# Shaping a minibinder for an HxlR-type protein

The target is an HTH hxlR-type domain-containing protein from Mitsuokella.

Target sequence: MFATNHAQGLYRGIEKYGGGSIRELTLRREAGGISHGTFVAARQELCELGLIAIERIARKPHYELINPVLAEVILARSKAIYEAGPEAVWSAKQAAKKSRLARESAKSDNSTDKSGNPSESAS

Starting minibinder: SERRVLEEGIRELERIRDGGVSAERLLRVARRVYPRVRSLKKLRQYLRNLIDFFESVGASELTKDEVRALITYLIKKIRKVIARMA

In silico complex, binder last:
């Protein structure tokens, strides 16, 4: 599993505020001043990795850190990949894409994985 | 019952943590518990993510300390779920 640098920054922003209700602009600033579009994509990435969950209360997102121990492993290794350079990053992105496509294929063949249809709706 | 599944899972996780830390054994517990706790959406999400991680990366990529931390956290999370069932 691999988290992009924007997803890493976003995760650290959510962690800094302890989860819960956090304004989008606050999180975008914490993630390095990213755009709304980049924020939405990074947030979806974290949901798909299973590192956060989002519950809408009164139409506002509430963030939960699901797997903080696993998140530290993934984020540390992803940071090291970025430090190794663009070839390593590209390779990690291809491996993550392959892993995601494999899960989607197994999900369509297995009803227990279909409970994850909301992964798109959770992002 | 889901409570019994969780209690048995905790006992096995404690045995792994204390007697022989292994990512493979942790994965085996996670794979056994996951389908038996259908009503526990957040725990299932945690277990699914853990299973996907081990299937993607391979158990040998983690240090024993990393695996022990994952086991310890999973025990804590399951105990919190059981407490809410009371």
């Amino acid at each position: 599993m691999f988290a992009t640098n924007h997803a890493q920054g976003l995760y650290r922003g959510i962690e800094k505020y302890g989860g819960g209700s956090i304004r989008e602009l606050t999180l975008r600033r914490e993630a390095g001043g990213i755009s709304h579009g980049t924020f939405v994509a990074a947030r979806q990435e974290l949901c798909e990795l299973g590192l956060i969950a989002i519950e809408r209360i009164a139409r506002k997102p509430h963030y939960e850190l699901i797997n903080p121990v696993l998140a530290e492993v993934i984020l540390a290794r992803s940071k090291a990949i970025y430090e190794a350079g663009p070839e390593a990053v590209w390779s990690a992105k291809q491996a993550a894409k392959k892993s995601r496509l494999a899960r989607e294929s197994a999900k369509s063949d297995n009803s227990t994985d279909k409970s994850g249809n909301p992964s798109e709706s959770a992002s | 019952s889901e409570r019994r599944v969780l209690e048995e899972g905790i006992r096995e996780l404690e045995r792994i943590r204390d007697g022989g830390v292994s990512a493979e054994r942790l994965l085996r517990v996670a794979r056994r518990v996951y389908p038996r706790v259908r009503s526990l959406k957040k725990l299932r999400q945690y277990l699914r993510n853990l299973i996907d991680f081990f299937e993607s990366v391979g158990a040998s990529e983690l240090t024993k300390d990393e695996v022990r931390a994952l086991i310890t956290y999973l025990i804590k999370k399951i105990r919190k779920v059981i407490a809410r069932m009371a």

The structures and binding effects described here may be plausible, but all are computed rather than measured.

## Helix 3 and its neighbours

The first mutant makes two substitutions in the binder, Y46R and L62F. Tyr46, on helix 3, rests against the target's Ile66 and Asn67, while Leu62, in a loop, grazes the target's Val73 and Arg77. From what the model says, the pair likely diminishes binding, so the starting design remains the parent sequence. No reliable bound structure emerges, but charged arginine may be a poor replacement for a ring beside isoleucine.

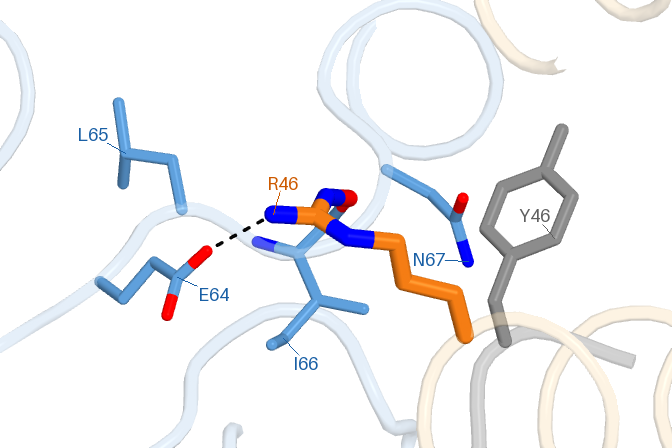
Y46R, with the old side chain in gray, the new one in orange, and target residues Glu64, Leu65, Ile66 and Asn67 in blue. Throughout, dashed lines are the polar contacts of just the one model drawn; the text follows the consensus of the predictions, so the two can differ.

Q45S and V57S both alter helix 3, where Gln45 leans on the target's Ile66 and Val57 brushes its Met1 and Arg77. Against the parent sequence, they are predicted to make a far poorer binder. Its placement is uncertain, though two small polar serines would plausibly cover less nonpolar surface.

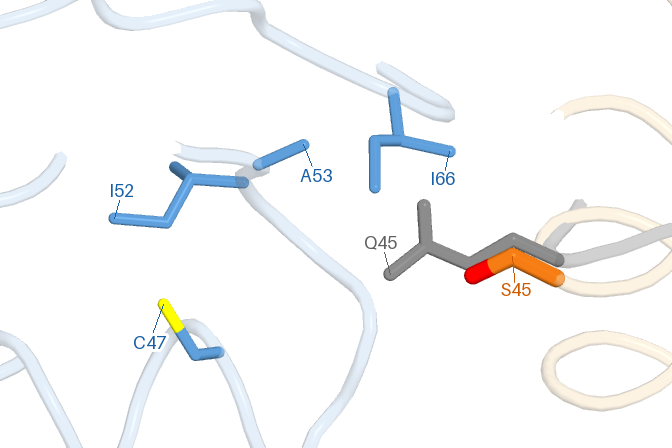
Q45S near target residues Cys47, Ile52, Ala53 and Ile66.

Next come N49K, E66D and A69L. The binder's Asn49 touches target Gly50 and hydrogen-bonds to target Asn67 and the Leu49 backbone. On helix 4, Glu66 meets target Val73 and forms a salt bridge with Arg77, while Ala69 skims target Val69. With these substitutions, the modelled association seems to deteriorate sharply, leaving no dependable pose. Lysine may crowd its site, or the shorter aspartate may struggle to reach the arginine.

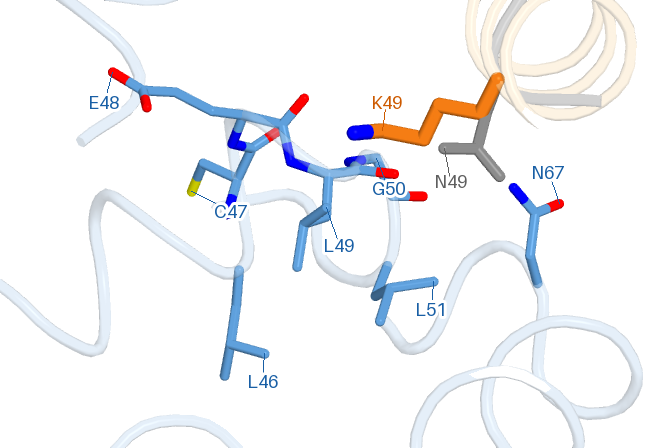
N49K overlaid on the parent's pose, near target Leu49, Gly50 and Asn67.

Another mutant combines K42Y, N49Q and L70I. Alongside Asn49's hydrogen bonds, this involves Lys42's salt bridge to target Glu64 and binder Leu70's contact with the target's Val69 and Leu70. The model suggests that binding likely weakens. Tyr42 touches target Glu64 without pairing charges, Gln49 meets target Gly50 and Ile66 without hydrogen bonds, and Ile70 hardly reaches its partners. Any of these changes could contribute.

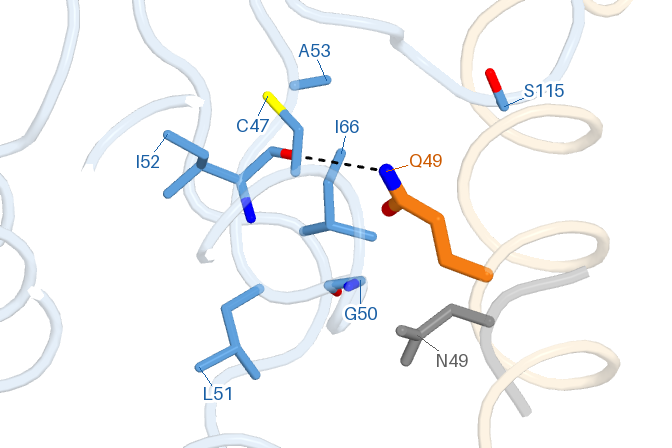
N49Q among target residues including Gly50, Ala53 and Ile66.

F53E, E61G and A69E arrive together. The binder's Phe53 lies against the target's Met1, Leu70 and Ile74, its Glu61 backbone hydrogen-bonds to target Arg77, and its Ala69 grazes target Val69. The predicted result is a much poorer binder than the parent sequence. There is no trustworthy pose, but burying a carboxylate among hydrophobic side chains is usually costly, which makes F53E a reasonable suspect.

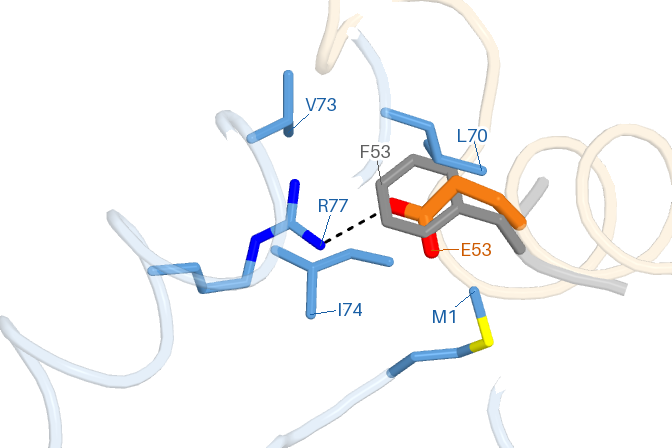
F53E facing target Met1, Leu70, Val73, Ile74 and Arg77.

## The hydrophobic patch and its rim

S56E and L62V change a serine that hydrogen-bonds to the target's Met1 backbone and a leucine in light contact with its Val73 and Arg77. With this pair, the computed association seems to improve, and the mutant becomes the parent sequence. Glu56 lies against target Met1 and gains a salt bridge to Arg103, while Val62 only brushes target Arg77. The new charge pair is an appealing explanation, although neither substitution is tested alone.

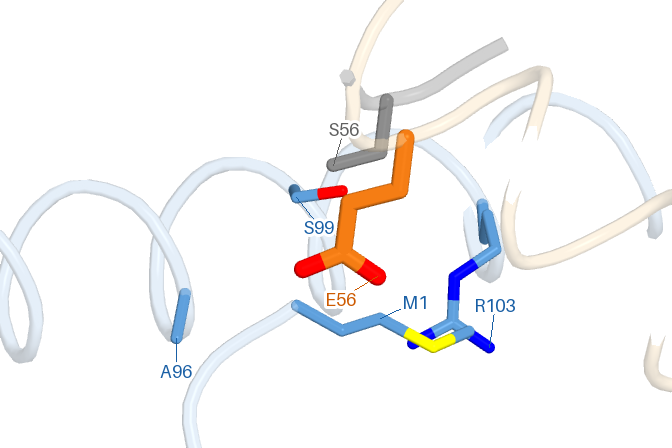
S56E with target Met1, Ala96, Ser99 and Arg103.

On this background come F53M, E56T and E66Y. Phe53 now touches target Met1, Leu70, Val73 and Ile74, and the binder's Glu56 and Glu66 pair with target Arg103 and Arg77, respectively. According to the model, binding likely falls steeply. The mutant cannot be placed with confidence, but neither threonine nor tyrosine can preserve a salt bridge, and methionine lacks the ring's flat surface.

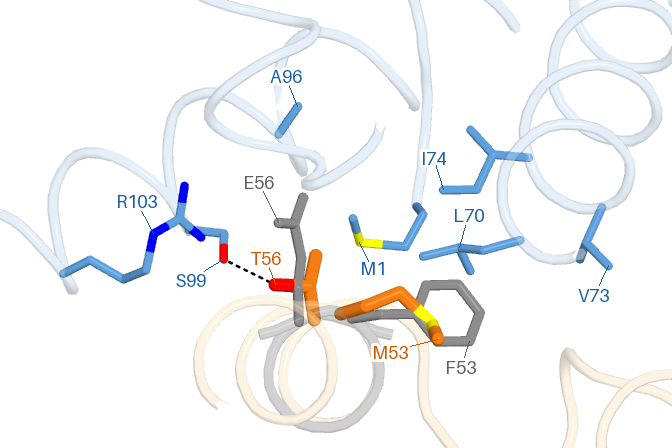
F53M and E56T near target Met1, Leu70, Ile74 and Arg103.

L70D and Y73W sit on helix 4, where the binder's Leu70 covers target Val69 and Leu70, and its Tyr73 covers target Asn67, Pro68 and Val69. Relative to the parent sequence, they are expected to leave a far weaker binder. No clear binding mode appears. Aspartate probably suits this greasy surface badly, and tryptophan may be too bulky.

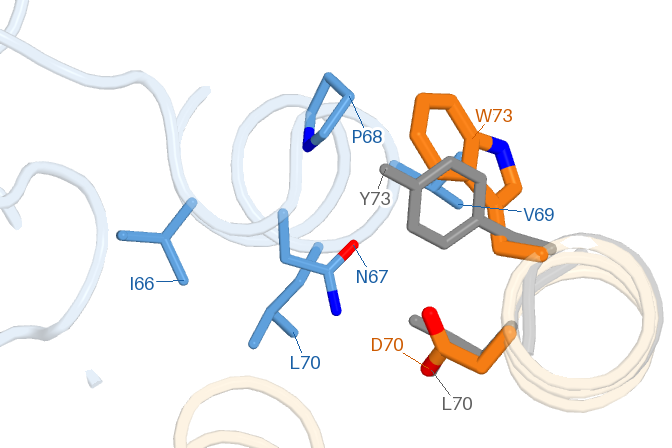
Y73W and L70D overlaid on the parent's pose, beside target residues Ile66 through Leu70.

F53I and E66S replace the ring on the target's hydrophobic patch and the glutamate that meets its Val73 and Arg77. The predicted association seems to deteriorate greatly, with no settled pose. Serine gives up the charge pair, and branched isoleucine may not reproduce the ring's reach.

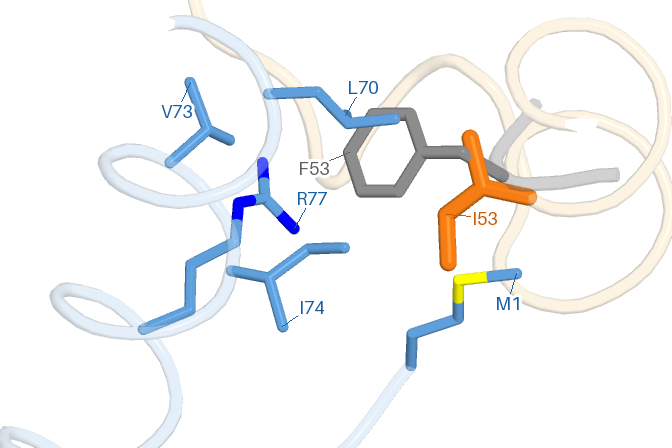
F53I overlaid on the parent's pose, with target Met1, Leu70, Val73 and Ile74.

Y46W and V62S concern lighter contacts: in the current parent sequence, Tyr46 only grazes target Ile66 and Asn67, as Val62 does target Arg77. Going by the model, they likely reduce binding. Trp46 settles against target Ile66 and Ser62 still skims target Arg77, so the contacts do not explain the decline.

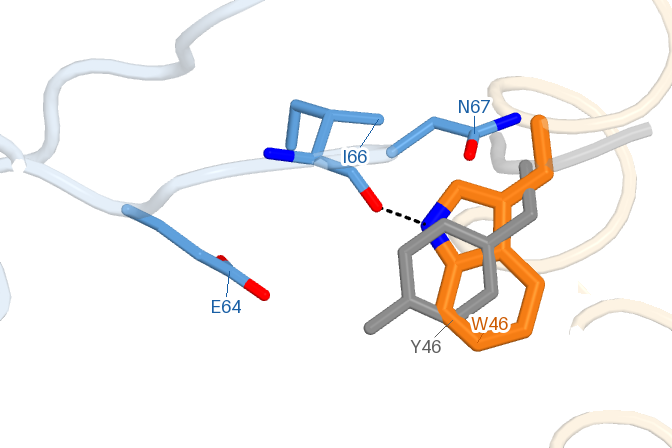
Y46W beside target Glu64, Ile66 and Asn67.

F53W, E66I and A69L alter the binder's ring on the hydrophobic patch, its salt bridge to target Arg77 and its slight contact with target Val69. Compared with the parent sequence, a much poorer binder is predicted. Its geometry is unresolved, but extra hydrophobic bulk apparently cannot make up for the lost charge pair, and may itself fit badly.

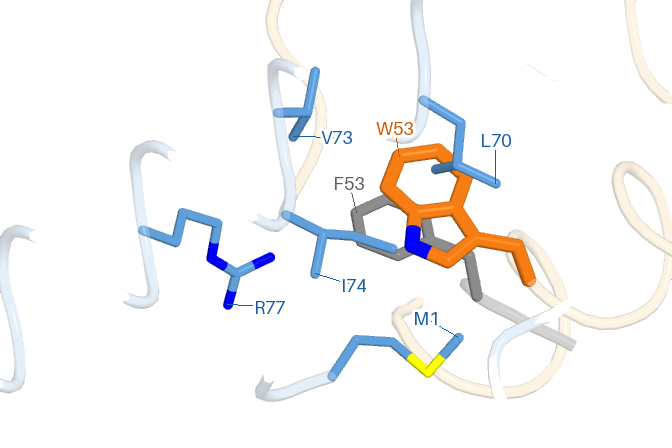
F53W with target Met1, Leu70, Val73, Ile74 and Arg77.

D52S, F53M and L70M follow. The binder's Asp52 scarcely reaches target Met1, while its Phe53 and Leu70 cover the hydrophobic patch between them. With all three changed, the modelled association seems to worsen severely, and no convincing complex forms. Both Glu56 and Glu66 are retained here, which suggests that side-chain shape on the patch matters too, with flexible methionines making poor stand-ins.

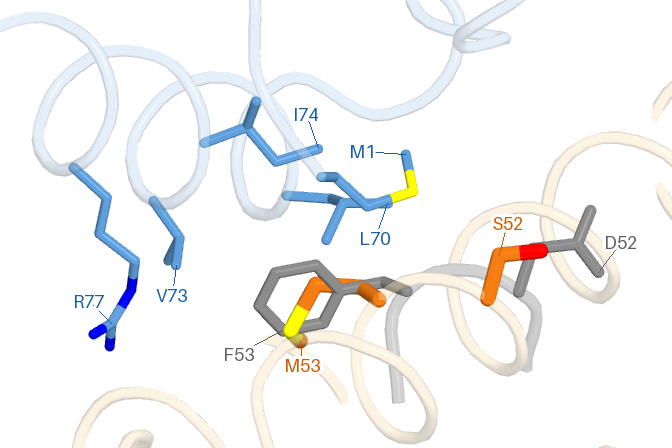
F53M and D52S near target Met1, Leu70, Val73 and Ile74.

## Around the target's Asn67 loop and adjoining helix

The next mutant carries R38P, L50Y and Y73F. Arg38, in a binder loop, has no lasting target contact, Leu50 brushes target Leu70, and Tyr73 lies across target Asn67, Pro68 and Val69. The model indicates that the trio likely enhances binding, and all three are carried forward. Pro38 makes no steady contact either, Tyr50 lightly touches target Asn67 and Leu70, and Phe73 keeps the same partners. The hydroxyl at binder position 73 looks dispensable, but these contacts leave the gain largely unexplained.

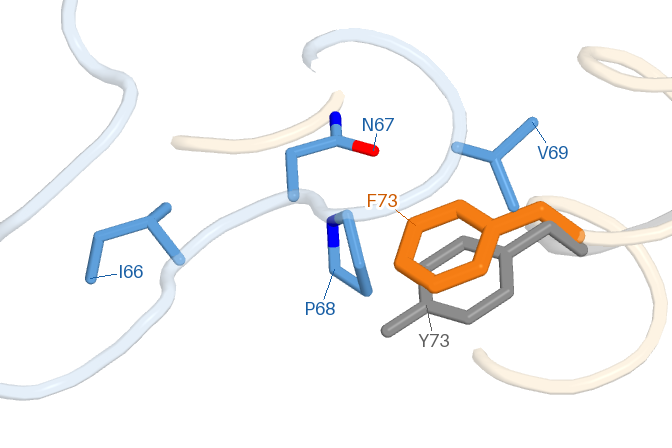
Y73F against target Ile66, Asn67, Pro68 and Val69.

I10V, Y46F and N49G come next. Ile10, on helix 1, makes no consistent target contact, Tyr46 rests on target Ile66, and Asn49 hydrogen-bonds to the target's Gly50 backbone. Against the parent sequence, this is predicted to be a better binder, and it becomes the new parent.

Val10 remains out of steady contact, Phe46 touches target Asn67 and hydrogen-bonds to it through its own backbone, and Gly49 skims target Asn67 and Leu70. The binder's Tyr50 now sits firmly against those same two residues, while Phe73 loses target Asn67. Removing the side chain at position 49 may let helix 3 nestle closer, though that effect is not isolated.

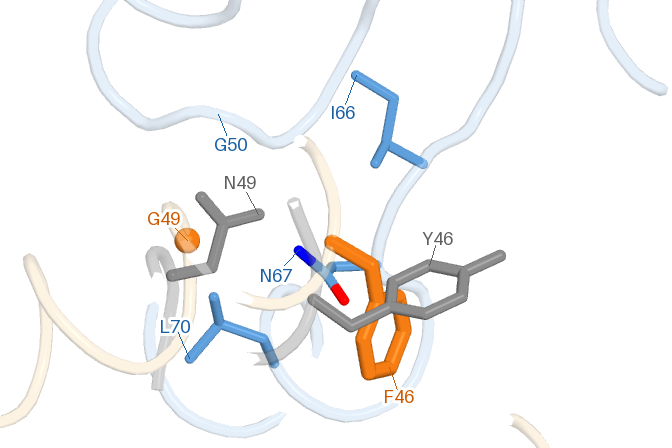
Y46F and N49G with target Gly50, Ile66, Asn67 and Leu70.

K42H, V62W and L70F each introduce a ring. In the binder, Lys42 pairs with target Glu64, Val62 grazes target Arg77, and Leu70 meets target Val69, Leu70 and Val73. The computed association seems to deteriorate drastically. His42 loses the salt bridge, although Trp62 reaches target Val73 and Phe70 keeps leucine's partners. Elsewhere, Phe46 loses its hydrogen bond, and Phe53 and Glu56 lose touch with target Arg77 and Ser99, respectively. The larger side chains may nudge the whole binder out of position.

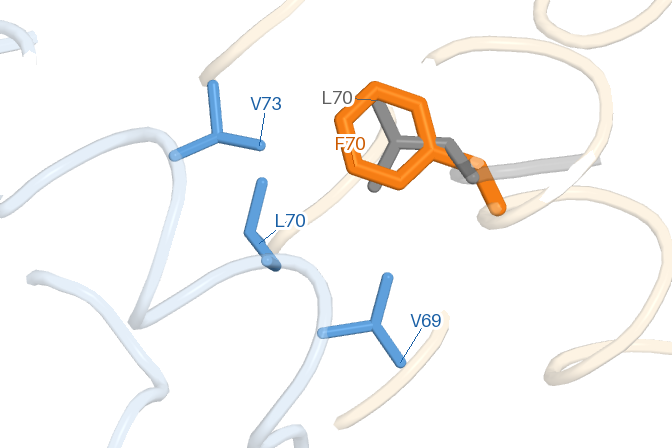
Binder substitution L70F beside the target's Val69, Leu70 and Val73.

Y50F, D52A and F53I cluster on helix 3. Tyr50 contacts target Asn67 and Leu70, Asp52 brushes target Met1 and Arg103, and Phe53 spans the hydrophobic patch out to target Arg77. From what the model says, binding likely drops a great deal. No reliable pose is available, but the result matches every other mutant lacking Phe53, pointing to that ring without proving it responsible.

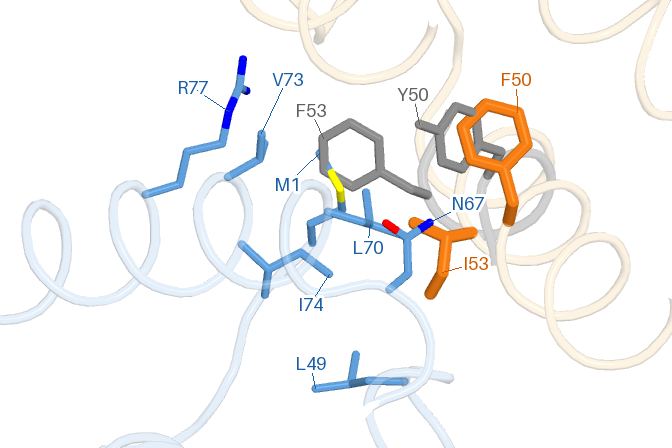
F53I and Y50F near target Met1, Asn67, Leu70 and Ile74.

Q45F and F46Y change the glutamine lying on target Ile66 and the phenylalanine engaging target Asn67. Set against the parent sequence, the mutant is predicted to be a poorer binder. Tyr46 keeps the backbone hydrogen bond and touches target Ile66 and Asn67, while Phe45 instead meets Gly116 and Asn117 near the target's C-terminus. That stretch looks flexible from its sequence and may offer little support.

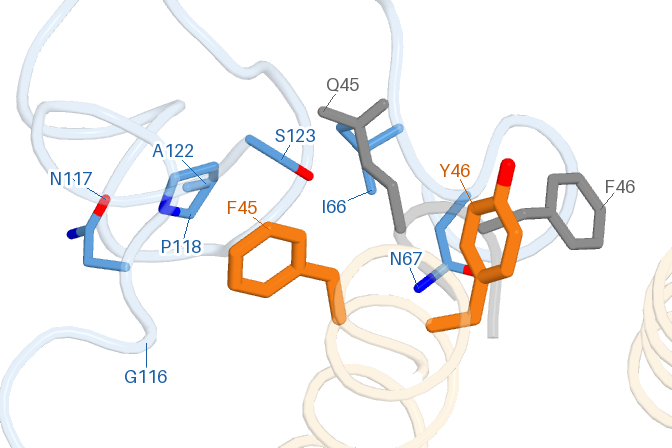
Q45F and F46Y with target Ile66, Asn67, Gly116 and Asn117.

Q45Y, F46D and D52K revisit those contacts with target Ile66 and Asn67, along with Asp52's light touch on target Met1 and Arg103. With these substitutions, the predicted association seems to weaken. Tyr45 stays on target Ile66, and Asp46 hydrogen-bonds to the backbone of target Asn67, which Phe73 also regains. Lys52 meets target Met1 but sits near the positive Arg103, and Glu56 loses its hydrogen bond to target Met1 and its contact with Ser99. Charge repulsion and the missing ring at position 46 are both plausible causes.

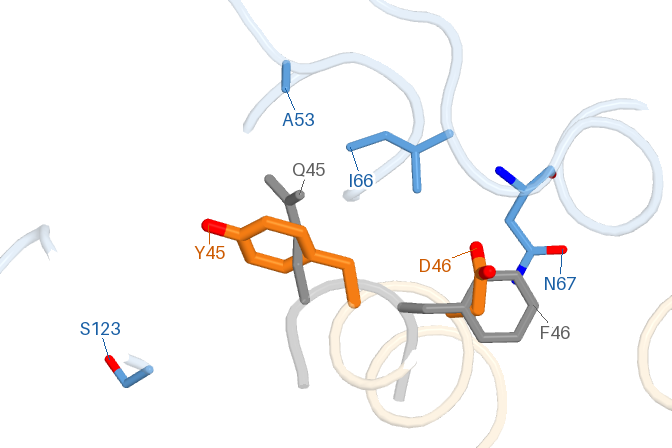
Q45Y and F46D near target Ala53, Ile66 and Asn67.

## The interface as a whole

The best design carries I10V, R38P, Y46F, N49G, L50Y, S56E, L62V and Y73F. It is predicted to bind far better than the starting minibinder, with a confidently modelled interface.

Final sequence: SERRVLEEGVRELERIRDGGVSAERLLRVARRVYPRVPSLKKLRQFLRGYIDFFEEVGASEVTKDEVRALITFLIKKIRKVIARMA

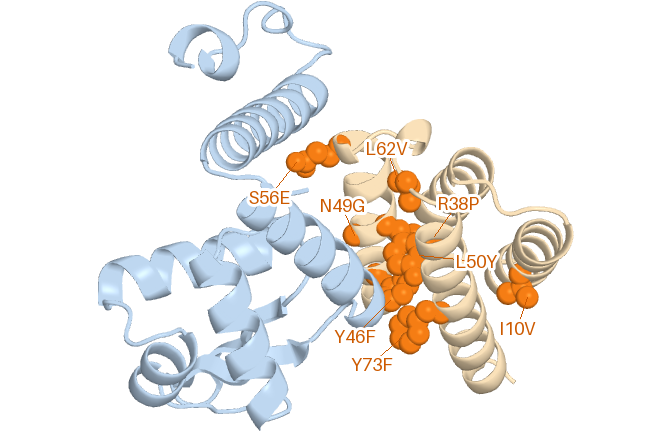
The whole final complex, with the target in pale blue, the binder in pale orange and side chains that differ from the start as orange spheres.

Because substitutions always come in groups, the preferences at single positions are inferences. The predictions favor a closely fitted hydrophobic centre: binder Phe53 on the target's Met1, Leu70, Val73 and Ile74, binder Leu70 on its Val69, Leu70 and Val73, and binder Phe73 over its Pro68 and Val69. Around target Asn67, they favor the rings of Phe46 and Tyr50 with a tiny Gly49 between them, while Gln45 covers target Ile66.

At the rim, the predictions favor complementary charges, with Lys42 facing target Glu64, Glu56 facing target Arg103 and Glu66 facing target Arg77. The binder's Val57 adds nonpolar contact with target Met1, and its Glu61 backbone hydrogen-bonds to target Arg77.

They argue against replacing the binder's Phe53, Glu66 or Leu70, even with similar residues, and against long side chains at position 49, large rings at 45 or 62, and a positive charge beside the target's Arg103.